The binder covered a face of β-strands, together with nearby loops and helices, on a DUF2294 domain-containing protein from Solirubrobacterales. All structures and outcomes described here were predicted by computation, and none was measured.

Target sequence: MSSAQPAAPDRGSPRSAIANAVVRLHAEHYGRGPTRARAHLGDDHVLVVLEDVLTVAERTLVRHGHGDKVKAARESFNDALRGEFVAAVEGIIGRRVRACLCQLHLEPEVAMELFMLEPAA

Starting binder, a 64-residue minibinder with three helices: QIIKKFGYDLDDEEEDAYIVLKEFLKFMEEDMKNGIGVTESNEDQYKLLKELVEKYEKKILKKR

The two are predicted to dock like this:
């Protein structure tokens, strides 16, 4: 009963918390979120891999040969939303993010959100 | 499993992350070769990703 840990609940799934936060932000700002998300935690980074990320409208544009426009629009949205993604990750892991890289690939359809962390104190 | 989409069937979480990062580095290199996404911001992103992939490679080699 007398554990050395204070009242804070376990952090058994910070990966799940990060993945869920990223999915929620996509849904809030794009109208739907990716259907699969996995977070990987490394010593100096957080990697979130997203599948099925495109909206119906975006997928329609890709099908009709406008994939470059979809990638460009996603880049602009990611730039605009960077602060919200970073804040969500920082709030969950308790470390500062020093850089963020977001990439979308269309075939196969997969996205990566990479958060580089400040060195641990 | 995203790793199967890249033709790998790995069950080590660290190696899964490495493979994804390496594949995205290859995607960026292919785009730049074709003149896609050649901007100042994308060059910074490329260098960042390349450095991380190299760190993973060193880490994986040390385990072997």
């Amino acid at each position: 009963m007398s554990s050395a840990q204070p009242a804070a609940p376990d952090r058994g799934s910070p990966r799940s918390a990060i993945a869920n936060a990223v999915v929620r932000l996509h849904a809030e700002h794009y109208g739907r979120g990716p259907t699969r998300a996995r977070a990987h935690l490394g010593d100096d980074h957080v990697l979130v891999v997203l599948e099925d990320v495109l909206t119906v409208a975006e997928r329609t544009l890709v099908r009709h040969g406008h994939g470059d426009k979809v990638k460009a629009a996603r880049e602009s949205f990611n730039d605009a939303l960077r602060g919200e993604f970073v804040a969500a990750v920082e709030g969950i892991i308790g470390r500062r993010v020093r850089a963020c890289l977001c990439q979308l690939h269309l075939e196969p359809e997969v996205a990566m959100e990479l958060f580089m962390l400040e060195p641990a104190a | 499993q995203i790793i199967k989409k890249f033709g790998y069937d790995l069950d080590d979480e660290e190696e899964d992350a490495y493979i994804v990062l390496k594949e995205f580095l290859k995607f960026m290199e292919e785009d730049m070769k074709n003149g896609i996404g050649v901007t100042e911001s994308n060059e910074d992103q490329y260098k960042l990703l390349k450095e991380l992939v190299e760190k993973y490679e060193k880490k994986i080699l040390k385990k072997r």

Replacements were always made in the binder, and the partners named for them belong to the target.

## Step 1: Helices 1 and 3

The first step was K5→M/F6→I/Y56→W. K5 had formed a salt bridge with target E51, F6 had grazed P108 and V110, and Y56 had hydrogen-bonded to H45. The modelled interaction got weaker, and the starting design stayed. The binder moved, M5 and I6 found no lasting partners, and W56 lay against H45 without the hydrogen bond. Any of these losses could have contributed.

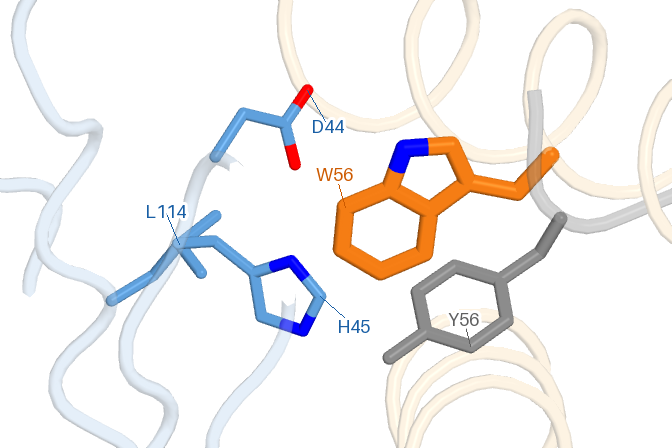
Y56→W near target D44, H45 and L114, with the old side chain gray, the new one orange and target residues blue. Each close-up shows one of several predicted models, with close polar atoms joined by dashes; the discussion ignores those that don't recur across predictions.

## Step 2: Two leucine–isoleucine swaps and an acid

Before I2→L/Q45→D/L48→I, I2 touched target V49, E51 and V110, Q45 touched L101 and hydrogen-bonded to Q103, and L48 met M116. Computed binding held level, so nothing was kept. L2 lost its contacts, D45 preserved both of glutamine's, and I48 added L101. Gain and loss may have cancelled.

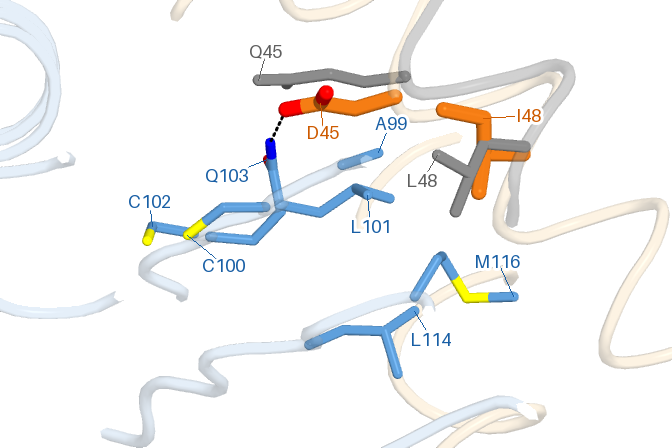
Q45→D and L48→I near target L101, Q103 and M116.

## Step 3: Positions 2, 5 and 45

I2→L/K5→E/Q45→S altered I2's contact patch, K5's salt bridge to target E51 and Q45's hydrogen bond to Q103. The modelled interaction was essentially unchanged, and the start remained in place. L2 and E5 had no consistent partners, and S45 touched only L101, suggesting that neither polar link was essential.

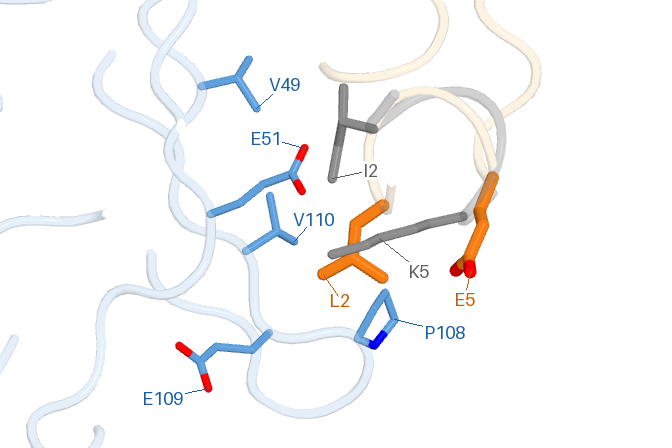
I2→L and K5→E near target V49, E51 and V110.

## Step 4: Three β-branched side chains

In D16→I/G37→V/L48→I, D16 had brushed target R38 and H40, G37 had sat in a loop without partners, and L48 had touched M116. Computed binding went up, making this the best design so far. I48 reached both L101 and M116, I16 only skimmed H40, and V37 made no lasting contact. Binder F6 also settled against V49 and V110. Better nonpolar packing may have helped, but L48→I had brought no net gain in step 2, so it could not take the credit alone.

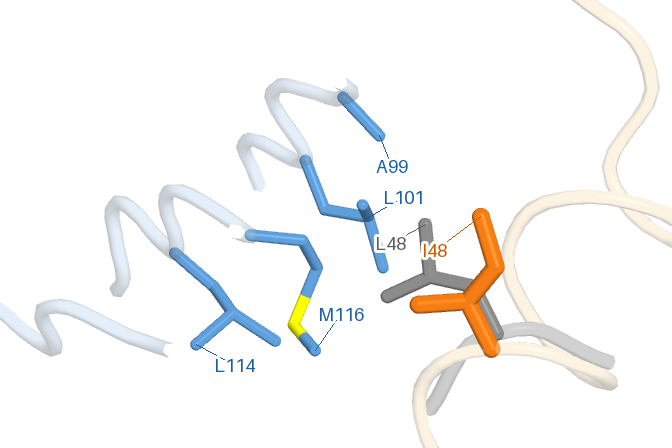
L48→I near target L101, L114 and M116.

## Step 5: Two acids and a leucine

Next came E13→R/D31→S/L52→I. E13 had paired with target R15 and hydrogen-bonded to H40, D31 had paired with K71, and L52 had rested against H45, L114 and M116. The modelled interaction got weaker, and the step 4 design stayed. The binder repositioned, R13 lay close to the positive R15 and R38, S31 lost K71, and I52 retained only H45. Repulsion and reduced hydrophobic contact were both plausible causes.

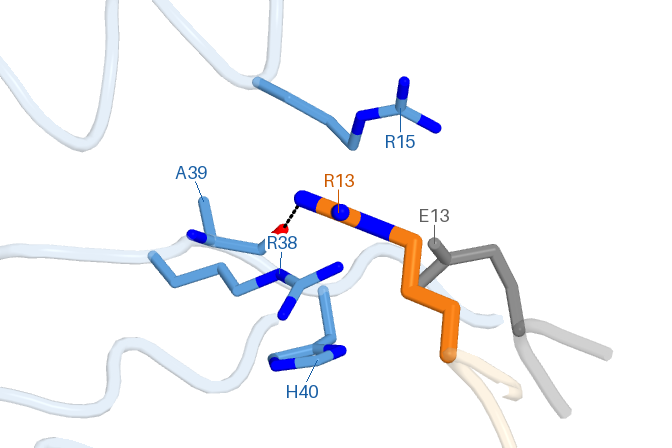
E13→R near target R15, R38 and H40.

## Step 6: Positions 27 and 49

F27→M/L49→A replaced a ring lying against target H105 and a leucine at the fringe of L101, M112 and L114. Computed binding went down, and both were dropped. M27 touched Q103, L104 and H105, while A49 just reached L101. Losing the ring or leaving a gap at binder position 49 may have outweighed methionine's added contacts.

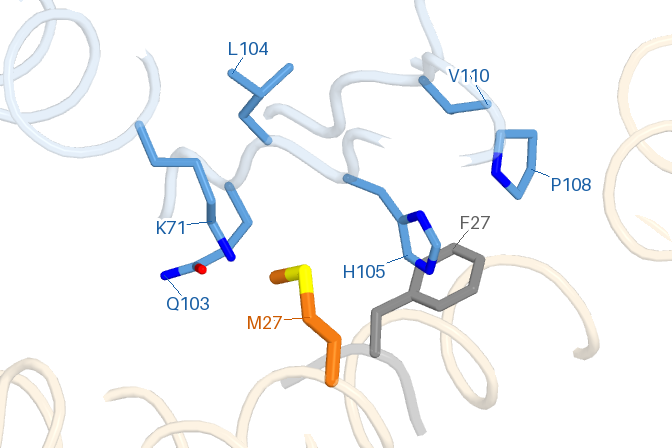
F27→M near target Q103, L104 and H105.

## Step 7: Positions 24 and 40

Before F24→M/E40→Q, F24 nestled among target Q103, V110, A111 and M112, with a backbone hydrogen bond to Q103. E40 had no partner. The result was a weaker modelled interaction, and the pair was discarded. The binder sat differently, and M24 kept Q103 and M112 but lost V110 and A111. Since Q40 also had no partner, the missing ring was the likelier cause.

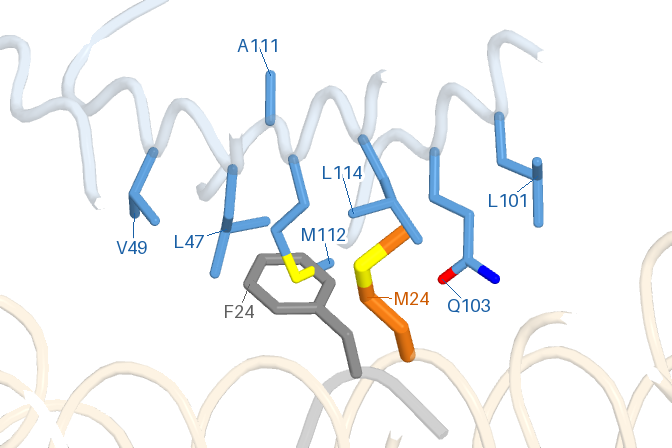
F24→M near target Q103, A111 and M112.

## Step 8: A valine and two aromatics

I2→V/E40→Y/L49→F changed I2, then against target E51, P108 and V110, along with the unengaged E40 and loosely placed L49. Computed binding went down, so none was adopted. V2 traded P108 for V49, Y40 found no partner, and F49 pressed against L101, M112 and L114. Binder L21 lost L114, and F24 lost its hydrogen bond, perhaps because the added bulk disturbed their fit.

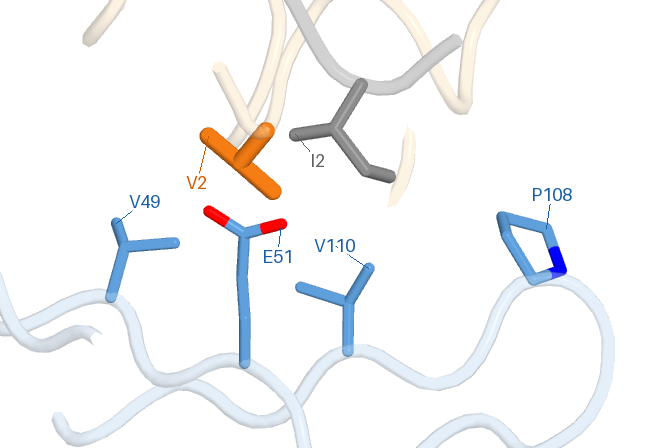
I2→V near target V49, E51, P108 and V110.

## Step 9: Positions 2 and 24

I2→M/F24→L again changed the isoleucine beside target E51, P108 and V110 and the ring among Q103, V110, A111 and M112. The modelled interaction got much weaker, leaving step 4 as the best design so far. M2 lost V110, while L24 kept only M112 and no hydrogen bond. Like methionine, leucine seemed a poor substitute for the broad, flat ring, although M2 may have shared responsibility.

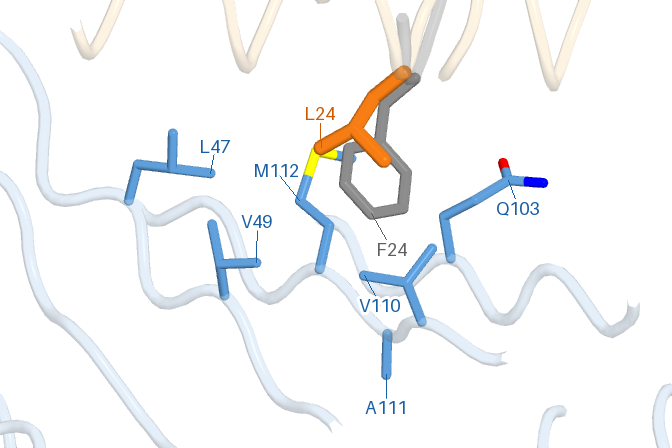
F24→L near target Q103, V110, A111 and M112.

## Step 10: Three charged residues

K5→L/E13→S/D31→P replaced K5, then touching target P108, and the acids paired with R15 and K71. Computed binding hardly moved, and nothing was carried forward. With the binder somewhat displaced, L5 met E51, S13 kept a hydrogen bond to H40, and P31 had no partner. Both salt bridges thus appeared dispensable, so their loss alone probably did not explain step 5.

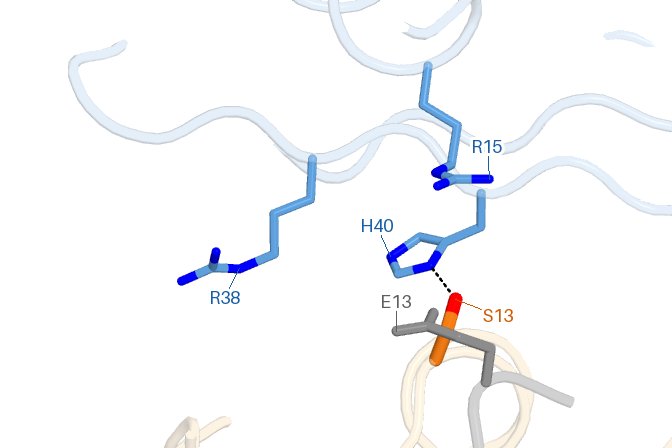
E13→S near target R15, R38 and H40.

## Step 11: Larger side chains on helix 2

In A17→I/F27→W, A17 had scarcely reached target H40 and L47, and F27 had touched only H105. The modelled interaction got stronger, and this became the best design so far. I17 lay against H40 and H45, while W27 spanned H105, P108 and V110. Binder V20 and L49 also engaged V49 and M112, respectively. The larger side chains probably filled spare space, though their contributions were not separated.

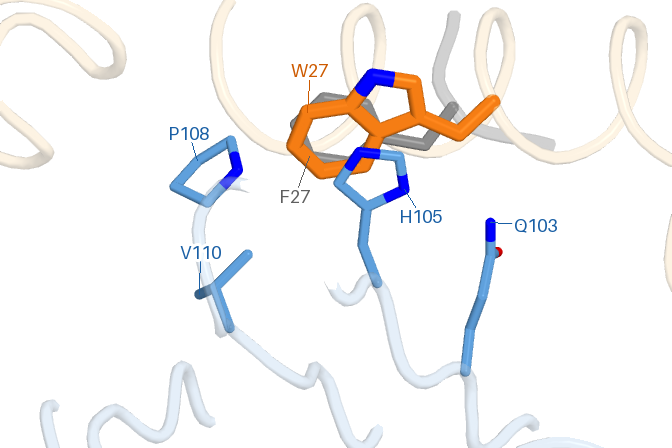
F27→W near target H105, P108 and V110.

## Step 12: Positions 2, 42 and 45

Before I2→L/N42→R/Q45→D, I2 touched target E51, N42 had no partner, and Q45 touched L101. Computed binding stayed about the same, so the step 11 design stood. L2 added P108 and V110, R42 formed a salt bridge with E75, and D45 kept L101. Binder Y8 lost its hydrogen bond to H40 and V20 lost V49, possibly offsetting the gains.

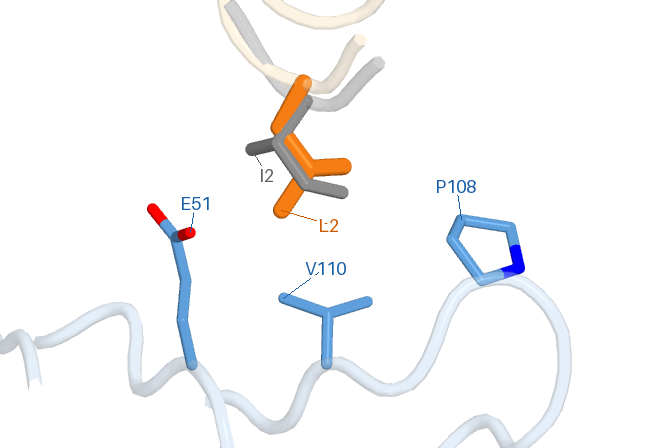
I2→L near target E51, P108 and V110.

## Step 13: One position in each helix

I3→R/V20→I/Q45→D involved I3, which grazed target R38, V20, which lay on L47 and V49, and Q45, beside L101. No clear change in the modelled interaction followed, and none was kept. R3 approached the like-charged R38, I20 added H40, and D45 retained L101. Binder Y8 lost H40, so one contact may simply have replaced another.

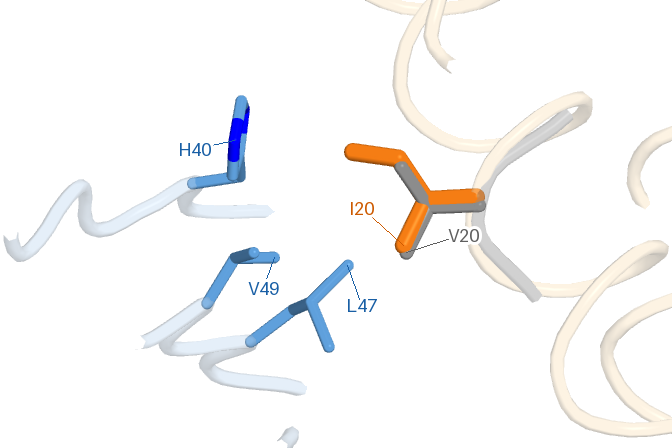
V20→I near target H40, L47 and V49.

## Step 14: Two valines and a charge reversal

Before F6→V/I17→V/K55→E, F6 covered target V49 and V110, I17 met H40 and H45, and K55 paired with D44. Computed binding went down, and the set was dropped. V6 lost its contacts, V17 exchanged H45 for L47, and E55 faced the negative D44. Both reduced packing and repulsion could have mattered.

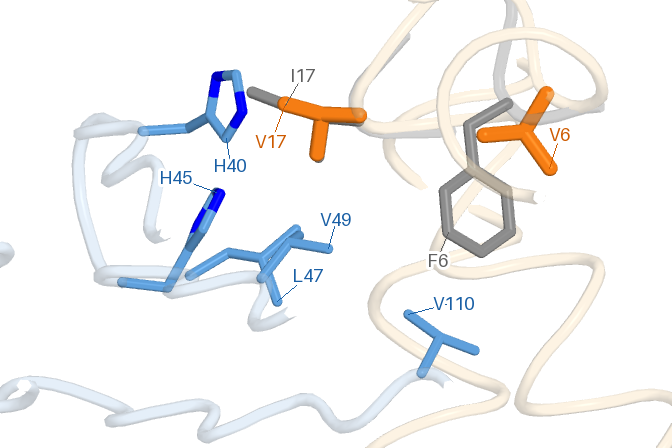
I17→V and F6→V near target H40, H45, L47, V49 and V110.

## Step 15: Positions 2, 13 and 48

I2→M/E13→L/I48→V changed I2 beside target E51, E13 with its links to R15 and H40, and I48 against L101 and M116. The modelled interaction got far weaker, and step 11 remained the best design so far. M2 added P108 and V110, but V48 lost L101, and neither L13 nor binder Y8 hydrogen-bonded to H40. Because serine had been tolerated at position 13, the lost hydrogen bonds seemed more suspect than the lost charge. M2, also present in step 9, could not be ruled out.

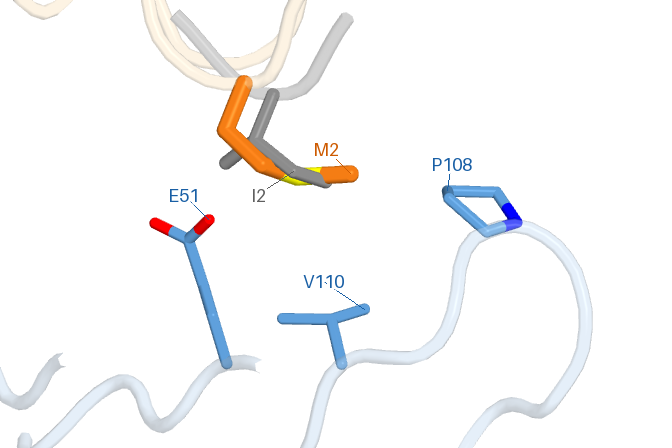
I2→M near target E51, P108 and V110.

## Step 16: Positions 5, 27 and 28

In K5→E/W27→Y/M28→L, K5 had touched target P108, W27 had covered H105, P108 and V110, and M28 had met Q103. Computed binding was roughly unchanged, and the replacements were set aside. E5 brushed P108, Y27 kept only H105, and L28 made a backbone hydrogen bond with Q103. Tryptophan's extra reach therefore seemed optional, unless that bond compensated.

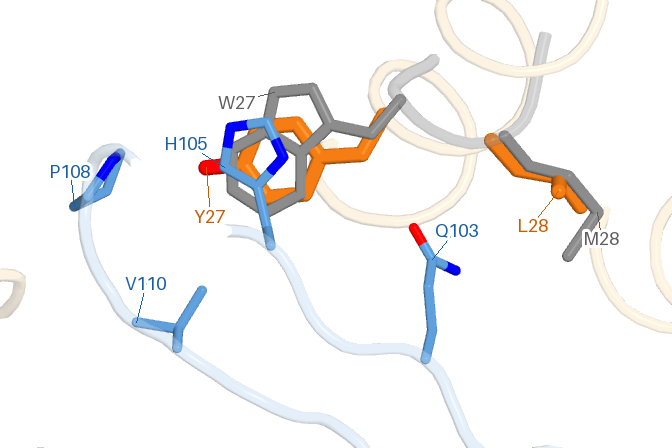
W27→Y and M28→L near target Q103, H105, P108 and V110.

## Step 17: Positions 2, 24 and 59

I2→R/F24→Y/K59→E replaced I2 beside target E51, F24 in its site by V110, A111 and M112, and K59, which grazed D43. Computed binding went down steeply, and nothing was retained. No reliable placement of the binder emerged, so contacts could not explain the result. One possibility was that tyrosine's hydroxyl fitted poorly in a largely nonpolar site.

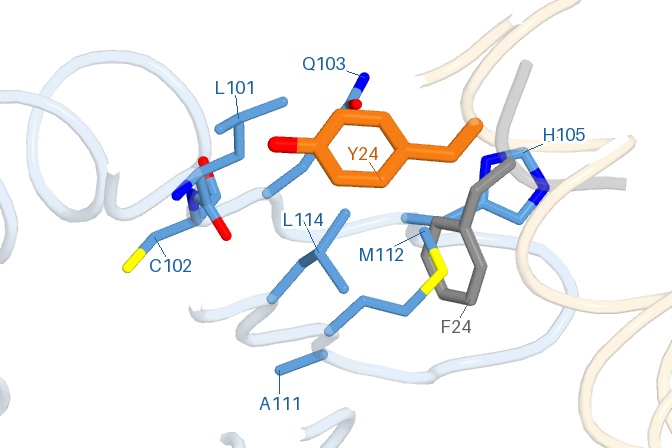
F24→Y near target Q103, A111 and M112.

## Step 18: Positions 16, 24 and 52

I16→N/F24→Y/L52→T changed I16 at the edge of target H40, the same F24 ring, and L52 against H45, L114 and M116. The modelled interaction became much weaker, and these too were discarded. The binder's position was again uncertain. The recurrence cast suspicion on Y24, although a small, polar T52 could also have been costly.

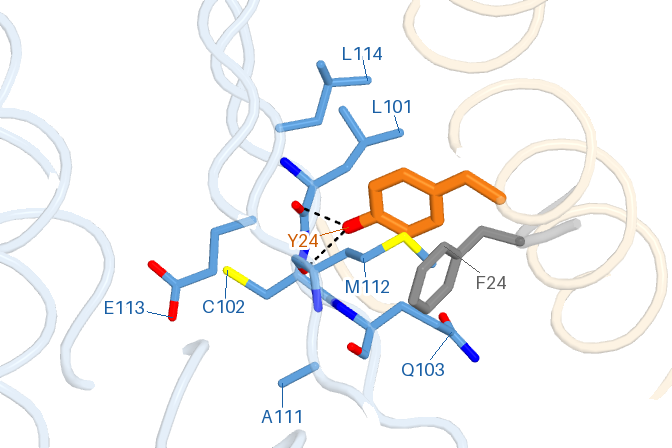
F24→Y near target Q103, M112 and L114.

## The overall best design

The step 11 design was the overall best, carrying D16→I/A17→I/F27→W/G37→V/L48→I. Its computed binding was far above that of the start, and its interface was predicted with confidence.

Final binder: QIIKKFGYDLDDEEEIIYIVLKEFLKWMEEDMKNGIVVTESNEDQYKILKELVEKYEKKILKKR

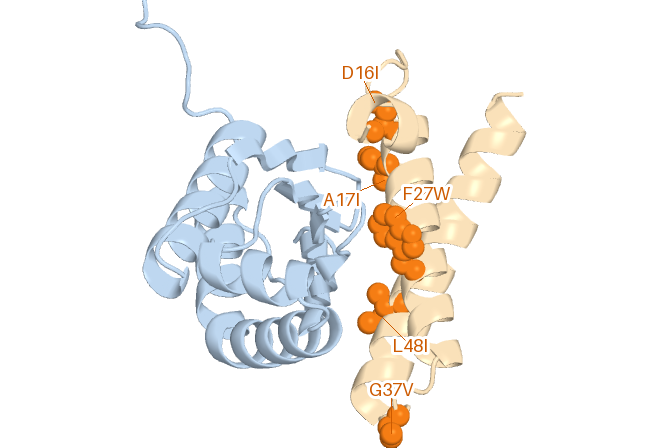
The final complex, with the target pale blue, the binder pale orange and side chains that differ from the start as orange spheres.

## What this target wanted

The predictions favored hydrophobic coverage of the target's strands, though no replacement was tested alone. The clearest preference was for phenylalanine at binder position 24, against target Q103, V110, A111 and M112. Every design with methionine, leucine or tyrosine there fared worse.

Around it, the favored binder had an aromatic residue at 27 against H105, F6 over V49 and V110, I17 beside H40 and H45, and aliphatic residues at 20 and 21 over L47. On helix 3, I48, L49 and L52 covered target L101, M112, L114 and M116. Designs that shrank 6, 17, 48, 49 or 52, or enlarged 49, all lost predicted strength.

At the edges, the predictions favored hydrogen bonds from binder 13 to target H40 and from Y56 to H45, while positions 5, 31 and 45 tolerated varied chemistry. Extra salt bridges brought no evident benefit. The charges to avoid were a positive one at binder 13, near target R15 and R38, and a negative one at 55, beside D44.